Biochemist: The target is an acyl carrier protein from Streptomycetaceae: MNHIHDEVRKFLIERGMPAEFADGDDLFAVGGLSSLMAMQIVTWVERHFDIPVRADDLRLTNFRSVESICAFIESRTSSLSVTTTGLR

The starting nanobody, numbered sequentially along its chain, is: DVQLVESGGGSVQAGGSLRLSCAASGRTSGISVMAWFRQAPGKEREFVVAIDLNSGITSYADSVKGRFTISVDNAKDTVYLQMNSLKPEDTAVYYCAAFELDLKTGRWTRYWGLGTQVTVSS

Structural biologist: The complexes we discuss are modelled, so every binding outcome is a prediction rather than a measurement.

Biochemist: What does I57V/L101F do to the nanobody?

Structural biologist: It is predicted to be tolerated, with no real gain. Binder residue 57 in CDR2 only grazes target L36 either way, and F101 in CDR3 rests against target L60 as the leucine does. Binder W108 adds a contact with target R59, but the interface is otherwise similar. Only improvements are carried forward, so the starting design remains the parent sequence.

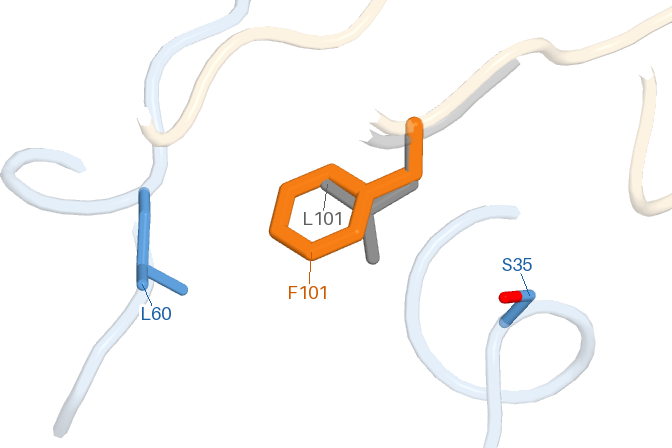
L101F beside target S35 and L60, with the old side chain in gray, the new one in orange and target residues in blue. In every panel, a dashed line is a polar contact in that particular model; only those that persist from model to model count as bonds in the text.

Biochemist: How about S32Y/F99R?

Structural biologist: The modelled interaction gets much weaker. In the parent sequence, S32 in CDR1 hydrogen-bonds to target S35, and F99 in CDR3 lies against target M39. The variant has no reliable placement on the target. Crowding the serine contact or bringing a charge to the nonpolar methionine could each be responsible.

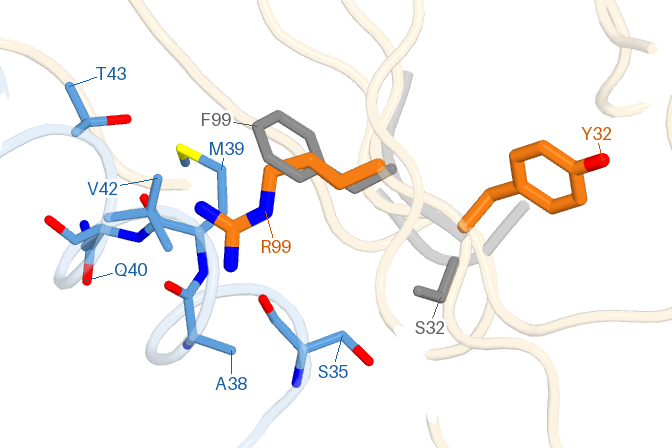
F99R and S32Y laid onto the earlier design's pose, with target S35, A38, M39, Q40, V42 and T43.

Biochemist: And A50I/S59V, both in CDR2?

Structural biologist: That pair is predicted to be very damaging. Binder A50 sits just within reach of target L36 and M39, while binder S59 hydrogen-bonds to target Q40. The new contacts are uncertain, but a valine side chain cannot make that bond, and isoleucine may need more room than is available.

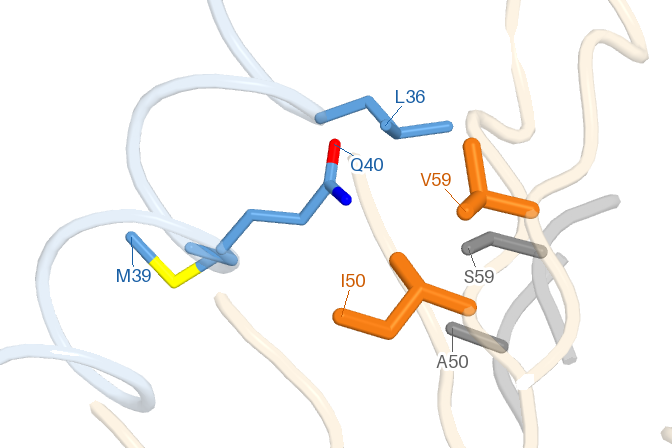
A50I and S59V with target L36, M39 and Q40.

Biochemist: What happens in CDR3 with L103Y/W108F/R110H?

Structural biologist: The modelled interaction gets weaker, and no dependable arrangement emerges. In the parent sequence, L103 brushes target L60, and W108 nestles among target F28, A38, V42, L58, L60 and F63. Binder R110 forms a salt bridge with target E46 and hydrogen-bonds to the backbone of target V53. A shorter, mostly neutral histidine probably cannot replace it, though the mutations are not separated.

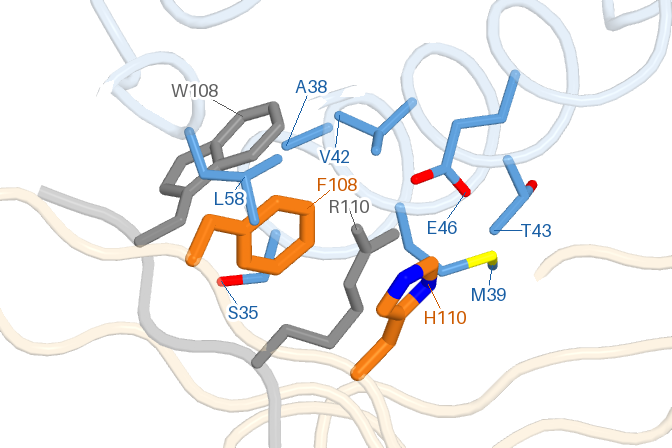
W108F and R110H with target S35, A38, M39, V42, T43, E46 and L58.

Biochemist: How does S32G/V33M fare in CDR1?

Structural biologist: It is predicted to be strongly damaging. Glycine removes the hydroxyl from binder S32, a hydrogen-bond partner of target S35. Methionine replaces a compact valine that fits against target S35 and L36. The complex is too uncertain to read, so a looser loop or a crowded fit is only an inference.

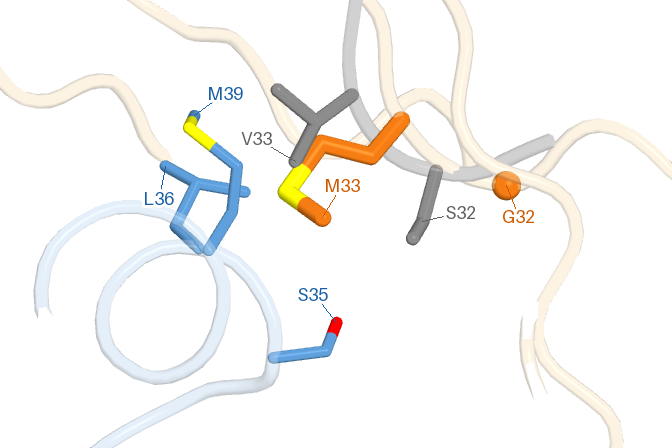
V33M and S32G near target S35, L36 and M39.

Biochemist: What about A50V/S59N?

Structural biologist: Here the modelled interaction gets far weaker, without a trustworthy binding geometry. Asparagine can form hydrogen bonds, but may not meet target Q40 the way binder S59 does. Valine also adds a branched side chain near target L36 and M39, and either change could matter.

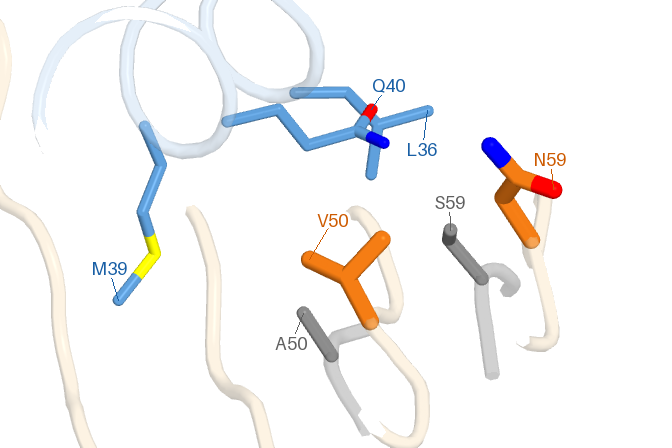
S59N and A50V beside target L36, M39 and Q40.

Biochemist: And A50Y/F99V?

Structural biologist: This design is predicted to be very damaging, and its contacts cannot be assigned with confidence. Tyrosine may be too large for the alanine's place beside target L36 and M39, while valine offers target M39 much less surface than binder F99 does.

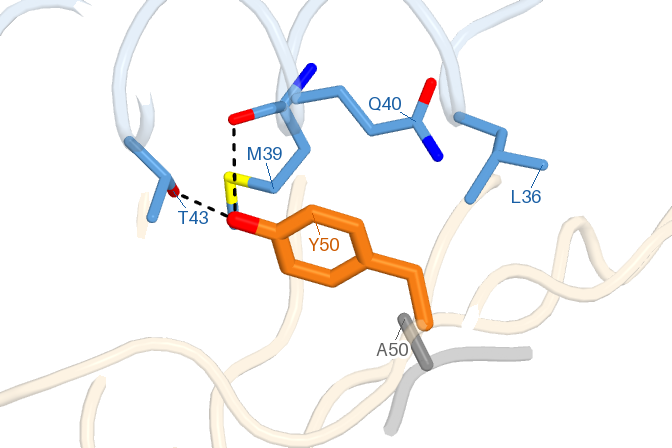
A50Y with target L36, M39, Q40 and T43.

Biochemist: What comes of V33H/A50G/I57P?

Structural biologist: The modelled interaction gets weaker. Binder H33 hydrogen-bonds to target S35 and contacts target L36 and M39, while binder G50 and P57 only skim L36. However, binder S32 loses its bond to target S35. In the framework, binder E46 loses its salt bridge to target R47, and binder R45 comes near that same positive charge. These costs plausibly outweigh what histidine adds.

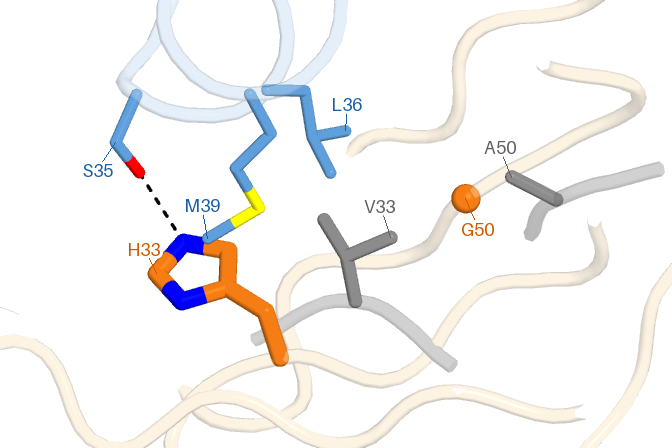
V33H and A50G next to target S35, L36 and M39.

Biochemist: What is the prediction for V33Y/L101N?

Structural biologist: It is predicted to be severely damaging, with no convincing docked arrangement. Binder V33 normally sits against target S35 and L36, and binder L101 against target L60. Tyrosine may crowd the first site, and polar asparagine is probably a poor partner for the leucine at the second.

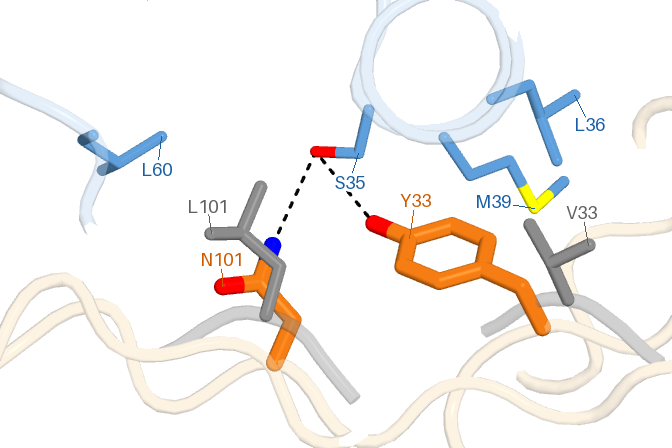
V33Y and L101N with target S35, L36, M39 and L60.

Biochemist: How about S59T/R110G?

Structural biologist: The modelled interaction gets much weaker, and the binder's position becomes unclear. Threonine keeps a hydroxyl that might still reach target Q40, but glycine has nothing to replace the arginine's links to target E46 and V53. I suspect that loss, although the threonine cannot be excluded.

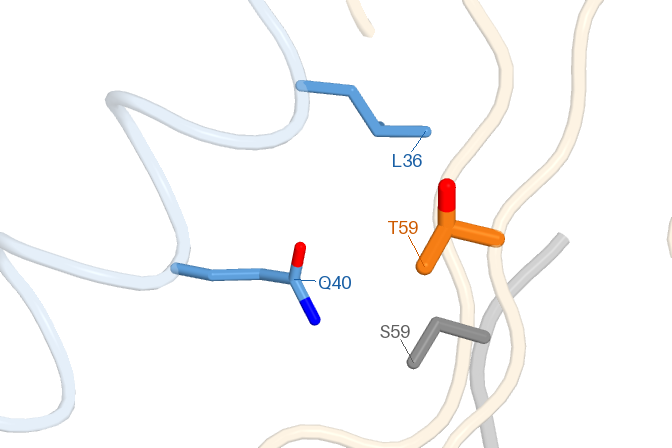
S59T beside target L36 and Q40.

Biochemist: What does L101V/W108L do?

Structural biologist: It is predicted to be advantageous, and this design becomes the parent sequence. Binder residue 101 switches its contact from target L60 to S35. Binder L108 keeps the backbone-to-backbone hydrogen bond with target L58 and lies along target L58, R59 and L60, giving up the tryptophan's contacts with target F28, A38, V42 and F63. The contacts alone do not explain the gain; perhaps the smaller pair lets CDR3 settle more comfortably.

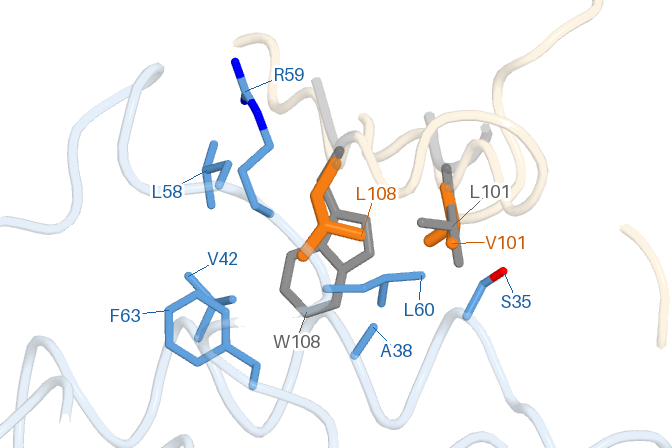
W108L and L101V among target S35, A38, V42, L58, R59, L60 and F63.

Biochemist: From that parent sequence, what about T58P/S59L/R110K?

Structural biologist: The modelled interaction gets far weaker. Proline loses the threonine's faint contact with target L36. Binder L59 still touches target Q40, but without the serine's hydrogen bond. Binder K110 keeps the salt bridge to target E46, yet loses the bond to the target V53 backbone. This suggests that preserving contact and charge is not enough when specific hydrogen bonds disappear, though proline might also distort CDR2.

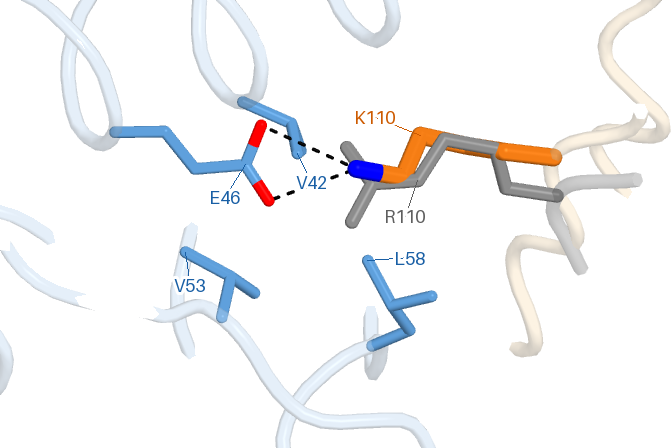
R110K with target V42, E46, V53 and L58.

Biochemist: And S32D/D52E/R107V?

Structural biologist: The modelled interaction gets stronger, so all three mutations enter the parent sequence. Binder D32 keeps a hydrogen bond to target S35 and fits more closely against it. Where binder D52 only skirts the surface, E52 hydrogen-bonds to the backbone of target S35 and L36 and leans on L36. Its extra methylene probably lets the carboxylate reach backbone amides at the start of a helix, a favorable place for negative charge. Binder V107 also removes a positive charge near target R59, but no mutation can be credited alone.

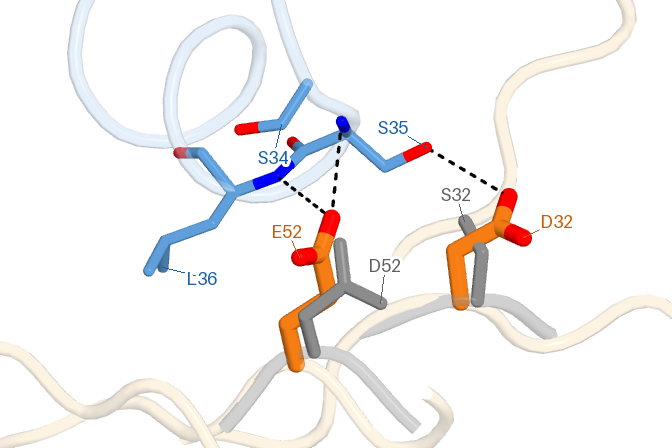
D52E and S32D beside target S34, S35 and L36.

Biochemist: What follows from V33S/E52Y/L103V?

Structural biologist: That combination is predicted to be very damaging. Binder Y52 still contacts target L36, but loses the glutamate's backbone bonds. Binder S33 trades the valine's packing for a hydrogen bond to target S35, and the shortened residue 103 no longer reaches target F28. The salt bridge from binder E46 to target R47 also goes. The new bond seems too little compensation.

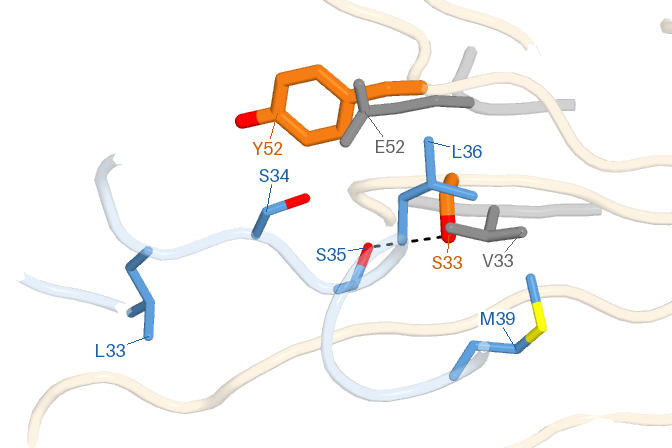
E52Y and V33S with target L33, S34, S35, L36 and M39.

Biochemist: How does F99I/V101K compare?

Structural biologist: The modelled interaction gets much weaker. Binder residue 99 shifts from target A38 and M39 to S35 and M39, while lysine makes only glancing contact where valine sits snugly on target S35. Target M39 loses binder F47 and meets binder V33, A35 and F37 instead, and the salt bridge to target R47 is lost. I infer that the nanobody shifts into a poorer fit.

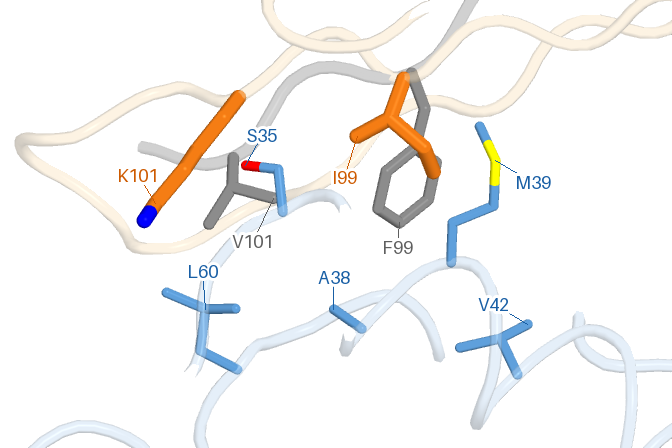
F99I and V101K near target S35, A38, M39, V42 and L60.

Biochemist: What about F99L/V107A/L108Y?

Structural biologist: It is predicted to be highly damaging, leaving no reliable complex to inspect. In the parent sequence, F99 covers target A38 and M39, V107 makes little contact, and L108 follows target L58 through L60. Losing the ring at 99 may hurt, or tyrosine may fit poorly at 108. Bulk alone is a doubtful explanation, since the starting design accommodates tryptophan there.

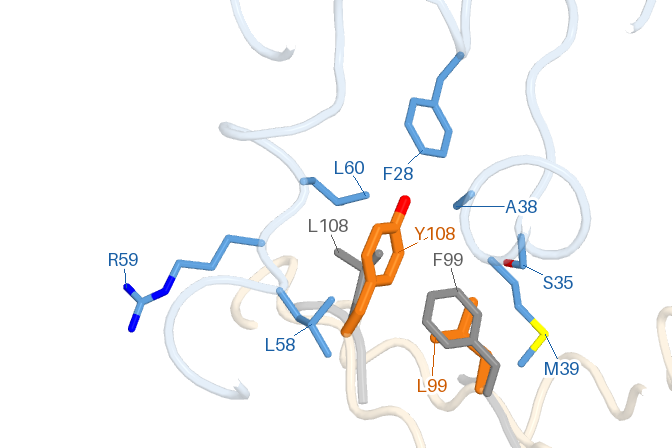
L108Y and F99L with target F28, S35, A38, M39, L58, R59 and L60.

Biochemist: And V107R/T109Y?

Structural biologist: This pair is predicted to be advantageous and is carried forward. The restored binder R107 only brushes target L58, and neither threonine nor tyrosine at 109 makes a lasting target contact. Elsewhere, binder V101 gains target F28, while binder F47 loses target T43. Direct contacts do not explain the result, so an effect on loop shape is possible. It also casts doubt on removing R107 as the source of the earlier gain.

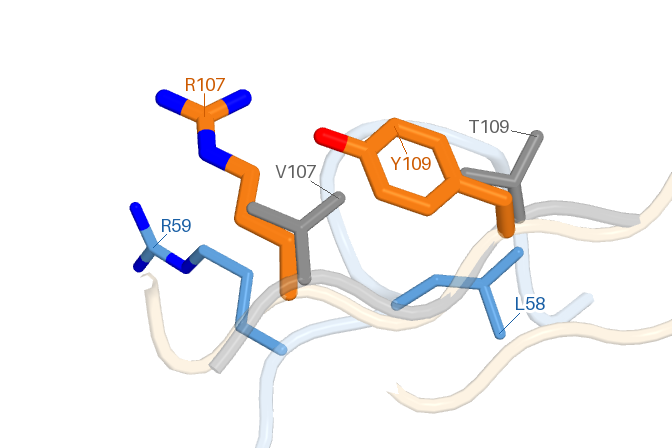
V107R and T109Y beside target L58 and R59.

Biochemist: Which design comes out best overall?

Structural biologist: That last one, which differs from the start by S32D/D52E/L101V/W108L/T109Y. Its modelled interaction is much stronger than the starting design's, although the predicted interface is only moderately certain. Its sequence is: DVQLVESGGGSVQAGGSLRLSCAASGRTSGIDVMAWFRQAPGKEREFVVAIELNSGITSYADSVKGRFTISVDNAKDTVYLQMNSLKPEDTAVYYCAAFEVDLKTGRLYRYWGLGTQVTVSS

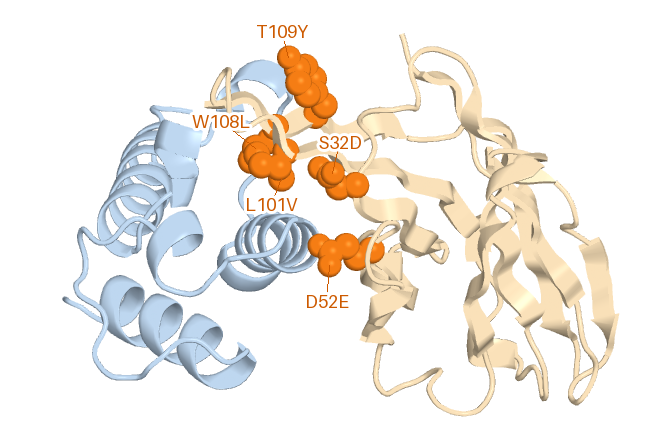
The whole final complex, with the target in pale blue, the binder in pale orange and side chains that differ from the start as orange spheres.

Biochemist: So what does this target want from a binder?

Structural biologist: The predictions favor a nonpolar center bordered by well-placed hydrogen bonds. Target M39 is met by aromatic binder F47 and F99 and a small A50. Around target S35 and L36, they favor acidic binder D32 and E52 beside a compact V33. A small hydroxyl at binder 59 suits target Q40, and arginine at binder 110 serves both target E46 and the V53 backbone.

In CDR3, aliphatic V101, L103 and L108 together cover target F28 and the stretch from L58 to L60, while binder G106 and L108 pair with that stretch's backbone. Binder Y109 accompanies a gain without a clear contact role.

Because the mutations come in groups, these preferences are inferences. Still, the predictions disfavor designs that enlarge binder 33 or 50, put a polar or charged side chain at 101, remove the ring at 99, or give up the hydrogen bonds of E52, S59 or R110.